Client: The target is ribonuclease P protein component: MSWVKGTSLWIRHGRERQGTVIVVRRKLGNAVNRNRLKRRLRSLCLKNKKDIPKSLVIFCQLTATQTAFSELEQELKALLSKLAL

The starting nanobody is: EVQLVESGGGVVQPGRSLRLSCAASGFTSNFGASHWVRQAPGKGLEWIGNINEGGITNYNPSLKSLVTISRDDSTNTLYLQMNSLRAEDTAIYYCAREETLDEFYEVDYWGKGTLVTVSS

The predicted pose of the binder on its target:
């Protein structure tokens, strides 16, 4: 199972069930920043629901909490396009 | 505060077995699956497997024959049994727990890890 990799996000198909897994390690920042990142990613997934596979894993890199929302959106869309290939 | 503490790591010889533990405390909300993940030196994270609230296990296919995940709800402890250890199994081993929110599963609770070194 291979990752499709971006600067702030790595994504892959999920293995076990339908839904989206968002992986946020504590190293990414304090609780406020991590919760903001999780909210932003949930929002982006809902906004782009047509492009989200039935089972998806999003693994957040260290830079993700520092990345602007518009940049996260552009990155996620690009990664999803690559994942569909 | 939610805490996950791994233990049981150390130096072991190739071919031996080892059981890791993950003690959990401070959980006050619904949570989903509990996971084991490892990171070998110079490598990315590798998912080992999980066990859900109902006790159903799922494994990384490449590791399935070598590992067993179990849970003791009375002590709130997660276990990873590893058999026939090889040098390539040298890694820091982490436990992690999910929280669920609608159709999302957020893995935001991690232990500090326990080091396993397989060396003769």

Consultant: All structures and binding effects here are computed predictions, not laboratory measurements.

Client: With each chain numbered sequentially, the first round changes the binder's leucine 101 to valine, in CDR3. What happens?

Consultant: It comes out far ahead in the prediction and becomes the current lead. Both side chains rest against the target's Arg42. Nearby, binder Glu103 loses a backbone hydrogen bond to target Thr20, and binder Phe104 loses touch with target Ile22. The contacts don't explain the gain, though a shorter, beta-branched residue may suit the loop's shape.

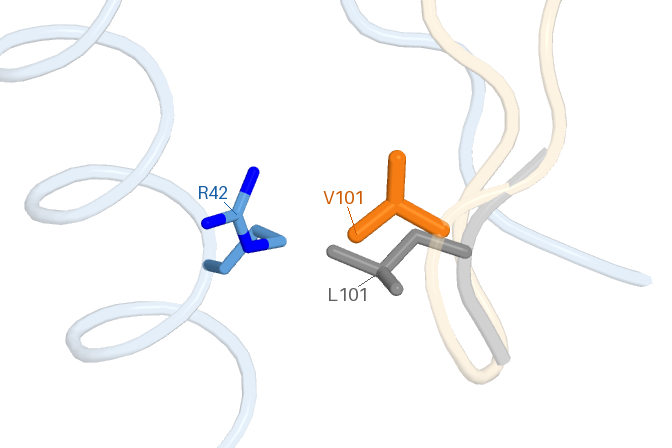
Leucine 101 to valine, with the old side chain gray, the new one orange and the target's Arg42 blue. Only one of the repeated predictions is pictured each time, with dashes for its possible hydrogen bonds; only those that persist from model to model count as bonds in the text.

Client: What about glutamate 98 to tyrosine, also in CDR3?

Consultant: That is predicted to impair binding severely, so Glu98 stays. The glutamate forms a salt bridge with the target's Arg17, whereas the tyrosine variant has no reliable placement on the target. A neutral ring cannot replace that charge pairing, which is a likely cause.

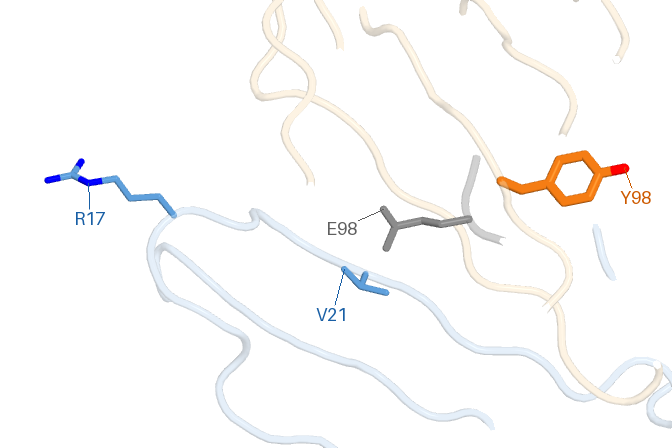
Glutamate 98 to tyrosine, with target Arg17 and Val21.

Client: And aspartate 102 to glutamate, further along the loop?

Consultant: The prediction is about level, and the current lead keeps Asp102. Neither residue makes a lasting contact with the target, so lengthening the side chain while keeping its charge seems to matter little.

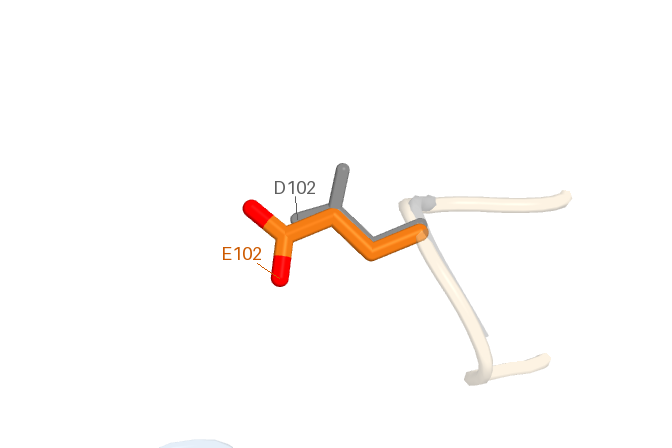
Aspartate 102 to glutamate, with no target residue close enough to draw.

Client: How does tyrosine 109 to glutamine fare, at the end of CDR3?

Consultant: It roughly ties by the score and is not carried forward. The tyrosine lies against the target's Arg26, while glutamine finds no regular partner. Binder Asn58 also stops packing against target Glu16. Apparently neither contact contributes much.

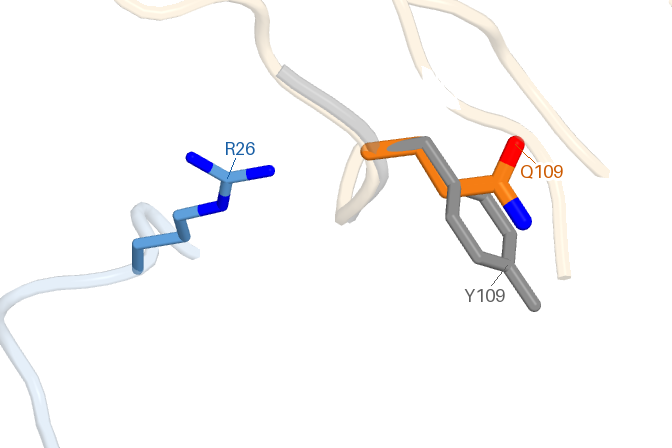
Tyrosine 109 to glutamine, beside target Arg26.

Client: What does its neighbor do, with aspartate 108 to tryptophan?

Consultant: This substitution is expected to hurt badly and is dropped. Asp108 makes salt bridges with the target's Arg26, Arg34 and Lys38, and its backbone hydrogen-bonds to that same Arg26. With tryptophan, the arrangement of the complex becomes uncertain. A small acid suits this cluster of positive charges, and a bulky neutral ring probably sacrifices both attraction and fit.

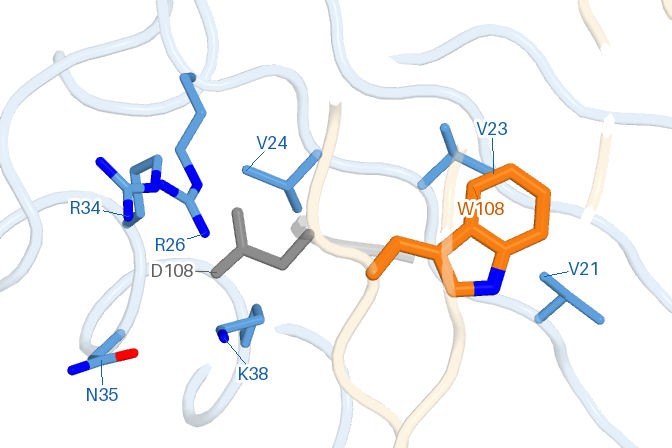
Aspartate 108 to tryptophan, overlaid on the earlier pose, with target Val24, Arg26, Arg34 and Lys38.

Client: The next round pairs asparagine 58 to lysine, in CDR2, with aspartate 108 to isoleucine. What is the result?

Consultant: The pair is far inferior by the score, and the current lead stands. Asn58 hydrogen-bonds to and touches the target's Glu16, while Asp108 engages the basic cluster. The variant has no trustworthy docked structure. Removing an acid and adding a base plausibly works against so positive a surface, but this round cannot divide the blame.

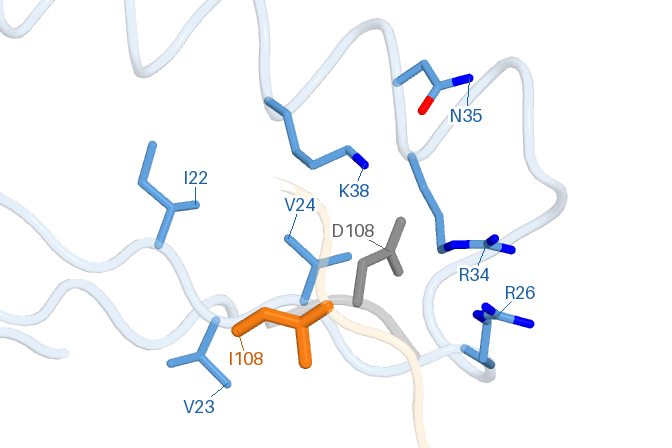
Aspartate 108 to isoleucine, overlaid on the earlier pose, with target Arg26, Arg34 and Lys38.

Client: What about valine 101 to glutamine together with phenylalanine 104 to isoleucine?

Consultant: They come out far behind in the prediction, so neither is kept. In the current lead, Val101 touches target Arg42, and Phe104 nestles between the target's strand residue Thr20 and helix residues Arg42, Cys45 and Leu46. The variant cannot be positioned with confidence. Poorer packing could be responsible, through either substitution or both.

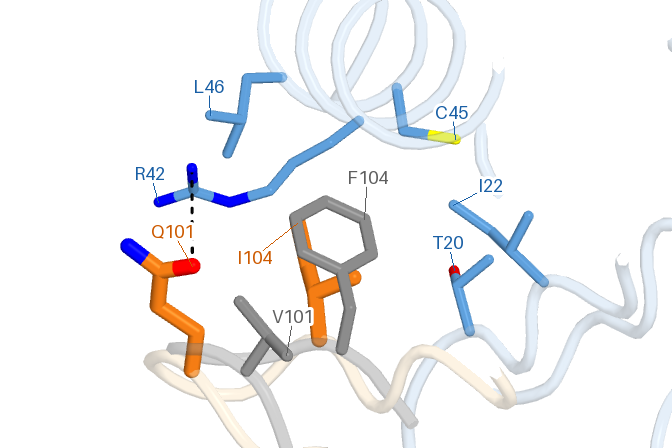
Valine 101 to glutamine and phenylalanine 104 to isoleucine, with target Thr20, Ile22, Arg42, Cys45 and Leu46.

Client: And phenylalanine 104 to serine on its own?

Consultant: It is predicted to impair binding greatly, and Phe104 stays. The ring's contacts with the target's strand and helix give way to an ill-defined complex. Small, polar serine presumably leaves that largely hydrophobic patch unfilled. This time the loss traces to position 104 alone.

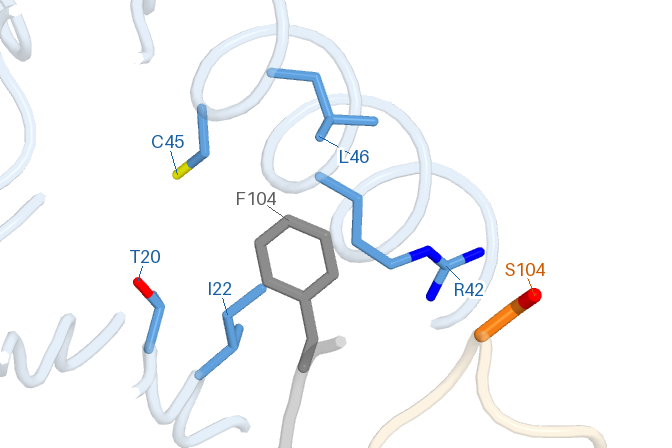
Phenylalanine 104 to serine, overlaid on the earlier pose, with target Thr20, Arg42, Cys45 and Leu46.

Client: How does valine 107 to lysine, in CDR3, turn out?

Consultant: By the score it is much inferior, and it is set aside. Val107 makes backbone hydrogen bonds with the target's Ile22 and Val24, like a neighboring strand in a sheet, while its side chain meets target Val23. No dependable binding mode emerges for lysine. Valine favors strand geometry, whereas a long, positive side chain probably suits neither this nonpolar spot nor its basic surroundings.

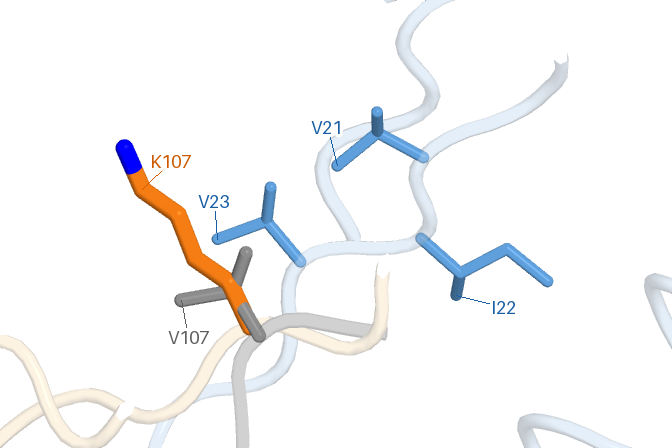
Valine 107 to lysine, with target Val21, Ile22 and Val23.

Client: What comes of asparagine 50 to lysine, in CDR2, plus glutamate 106 to tryptophan, in CDR3?

Consultant: Together they are expected to hurt a great deal, leaving the current lead unchanged. Asn50 hydrogen-bonds to the target's Glu16, but Lys50 sits near the like charge of target Arg17. Glu106 forms salt bridges with target Lys38 and Arg42; tryptophan instead lies against those residues and the target's Ile22 and Val24. Binder Asp102 gains a bridge to target Arg42, and binder Asn58 loses its packing against target Glu16. The added contacts seemingly cannot offset the poorer charge match, though neither substitution is isolated.

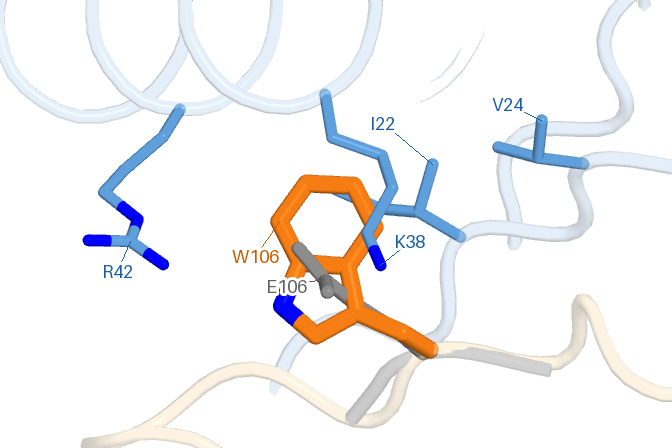
Glutamate 106 to tryptophan, with target Ile22, Val24, Lys38 and Arg42.

Client: And glutamate 53 to lysine with asparagine 58 to aspartate, both in CDR2?

Consultant: This pair is predicted to improve binding, and both join Val101 in the current lead. Position 53 has no persistent target contact before or after. Position 58 trades the target's Glu16 for packing and a salt bridge with its Arg15. Elsewhere, binder Glu103 regains its backbone bond to target Thr20 and bridges to target Lys49, while binder Glu106 gains packing against target Arg42. The new charge pair at 58 is a plausible reason, but Lys53 may contribute too.

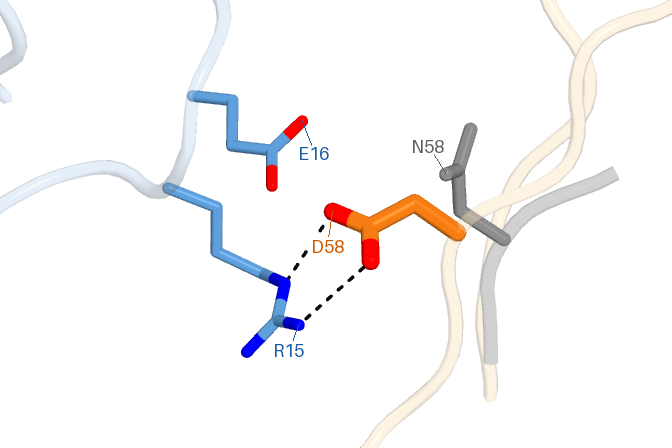
Asparagine 58 to aspartate, with target Arg15 and Glu16.

Client: Back in CDR3, what about tyrosine 105 to arginine with glutamate 106 to aspartate?

Consultant: The variant falls far behind in the prediction and is not kept. Tyr105 lies against the target's Arg17, Gly19 and Val21. Arginine keeps the Val21 contact and the backbone bonds to target Thr20 and Ile22, adding a hydrogen bond to the backbone of target Gln18. The shorter Asp106 still bridges to target Arg42 but only touches target Lys38. Among other shifts, binder Glu98 loses its bridge to target Arg17. Lost ring packing and poorer charge pairing may both matter.

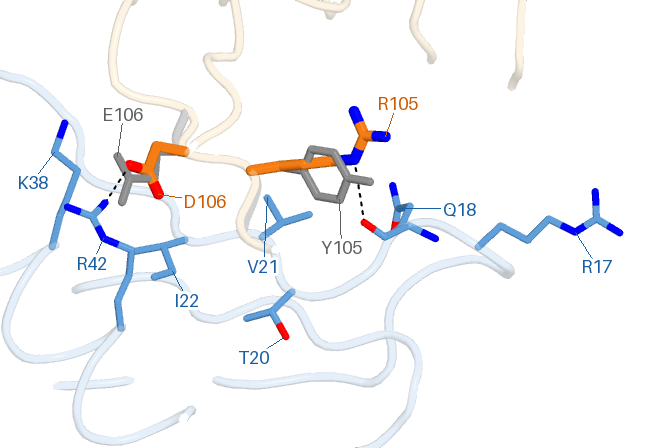
Tyrosine 105 to arginine and glutamate 106 to aspartate, with target Arg17, Gln18, Val21, Lys38 and Arg42.

Client: What happens with tyrosine 105 to phenylalanine?

Consultant: Predicted binding is about the same, so Tyr105 remains. Phenylalanine preserves the backbone bonds and the packing against target Arg17 and Val21. The contact with target Gly19 goes, as does binder Glu103's backbone bond to target Thr20. The hydroxyl therefore looks dispensable.

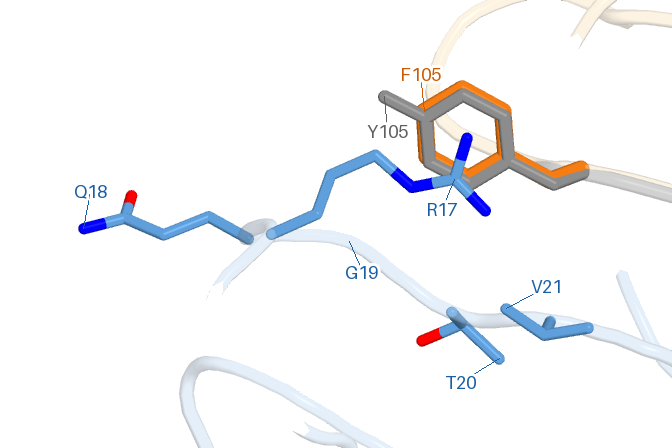
Tyrosine 105 to phenylalanine, with target Arg17, Gly19, Thr20 and Val21.

Client: And phenylalanine 104 to leucine?

Consultant: That is far inferior by the score, and the current lead holds. Phenylalanine fits against the target's Thr20, Arg42, Cys45 and Leu46, while the leucine variant has no convincing placement. Taken with serine, and more tentatively isoleucine, this suggests the site needs the ring's size or flat shape as well as its hydrophobicity.

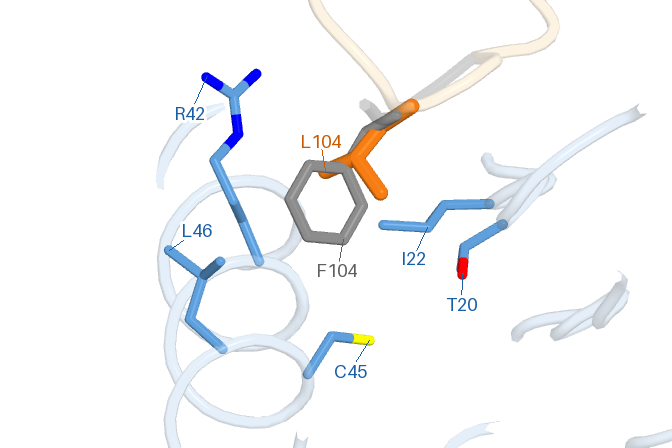
Phenylalanine 104 to leucine, with target Thr20, Ile22, Arg42, Cys45 and Leu46.

Client: How about threonine 100 to isoleucine, in CDR3?

Consultant: It comes out ahead in the prediction and enters the current lead. Neither residue consistently touches the target, and binder Glu103 loses its backbone bond to target Thr20, so the contacts offer no explanation. Isoleucine might help the loop pack internally, but that is conjecture.

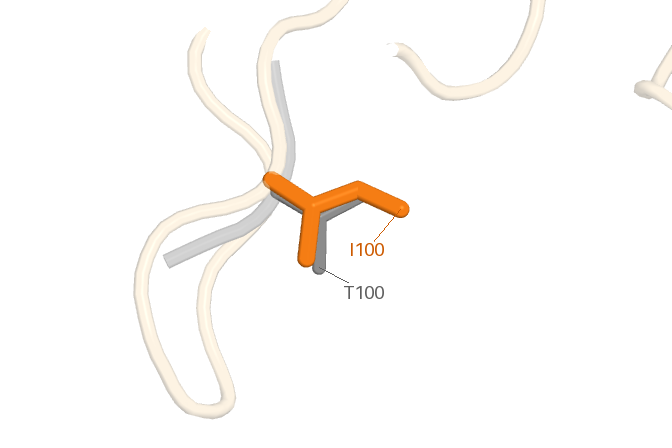
Threonine 100 to isoleucine, with no target residue near enough to show.

Client: What does aspartate 108 to isoleucine do by itself?

Consultant: It is expected to hurt severely and is discarded. Asp108 here touches target Val24 as well as bridging to the target's Arg26, Arg34 and Lys38. With isoleucine, the binder's position is unresolved. So this substitution is damaging in the prediction even without Lys58, and the similar result with tryptophan points to the missing negative charge.

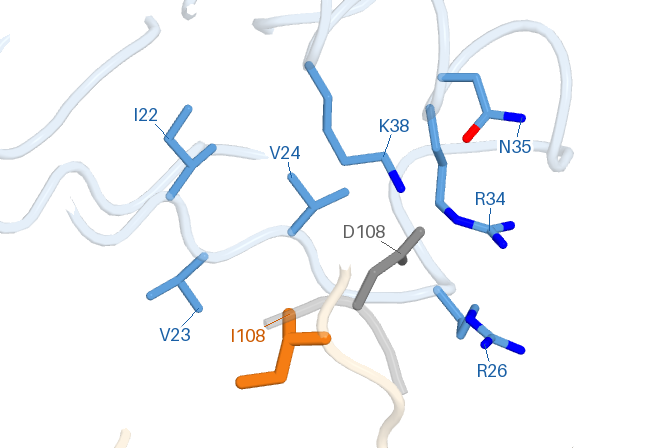
Aspartate 108 to isoleucine, overlaid on the earlier pose, with target Val24, Arg26, Arg34 and Lys38.

Client: And valine 107 to tyrosine?

Consultant: It is predicted to impair binding sharply, so Val107 stays. Valine pairs its backbone with target Ile22 and Val24 and touches target Val23, but tyrosine yields no credible complex. Since lysine also fares poorly, larger side chains may disrupt the close strand pairing regardless of charge.

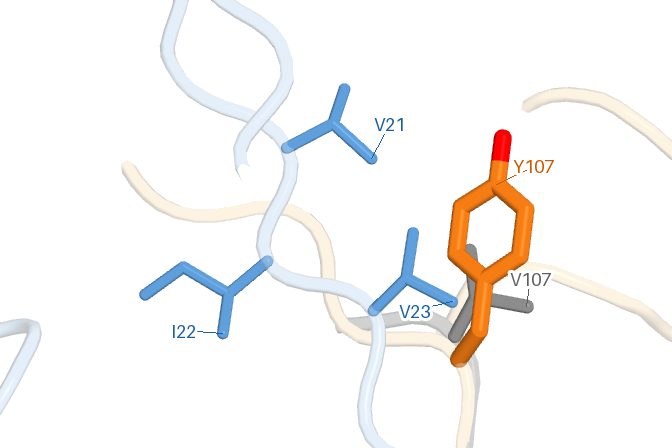
Valine 107 to tyrosine, with target Val21, Ile22 and Val23.

Client: What about glutamate 106 to arginine with aspartate 108 to tyrosine?

Consultant: The pair lands far behind in the prediction, and neither is adopted. Glu106 touches target Lys38 and bridges to target Arg42, while Asp108 holds the basic cluster. The variant's placement is too uncertain to assign contacts. Removing both acids and adding a positive charge probably spoils the electrostatic match, though their separate effects are unknown.

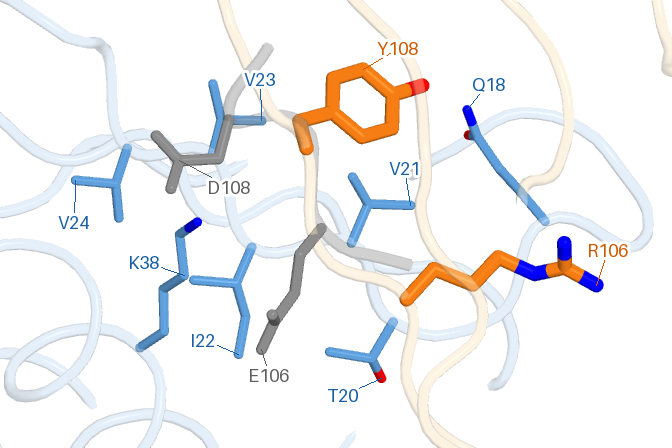
Glutamate 106 to arginine and aspartate 108 to tyrosine, with target Thr20, Ile22, Val24 and Lys38.

Client: Which design ranks highest overall?

Consultant: The one combining leucine 101 to valine, glutamate 53 to lysine, asparagine 58 to aspartate and threonine 100 to isoleucine. It is far superior to the start by the score, and its interface is predicted with confidence.

Its sequence is: EVQLVESGGGVVQPGRSLRLSCAASGFTSNFGASHWVRQAPGKGLEWIGNINKGGITDYNPSLKSLVTISRDDSTNTLYLQMNSLRAEDTAIYYCAREEIVDEFYEVDYWGKGTLVTVSS

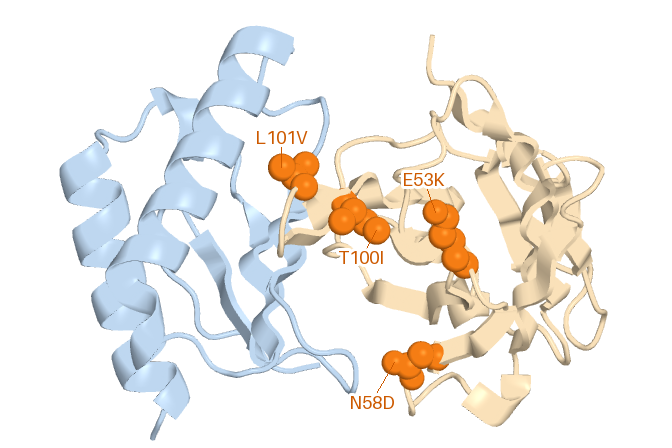
The whole final complex, with the target pale blue, the binder pale orange and side chains that differ from the start as orange spheres.

Client: So what does this target want from a binder?

Consultant: The predictions favor a CDR3 that runs alongside the target's strand from Thr20 to Val24, paired through the backbones of binder residues 105 and 107. They favor compact valine at 107, either tyrosine or phenylalanine at 105, and phenylalanine at 104 between the target's strand and helix.

Around that core, they favor acids facing the target's bases: binder Asp108 against Arg26, Arg34 and Lys38, and binder Glu98 against Arg17. Binder Glu106 and Asp58, facing target Arg42 and Arg15 respectively, fit the pattern, although their evidence comes from paired substitutions. Valine at 101 and isoleucine at 100 are preferred for reasons the contacts don't reveal. The binder's framework residues Leu45, Trp47 and Trp110 add packing but are never varied, while 102 and 109 tolerate the substitutions tried.

By these predictions, the things to avoid are removing the acids at 98 or 108, giving up the ring at 104, enlarging 107 and, more tentatively, putting positive charge against the target's basic surface.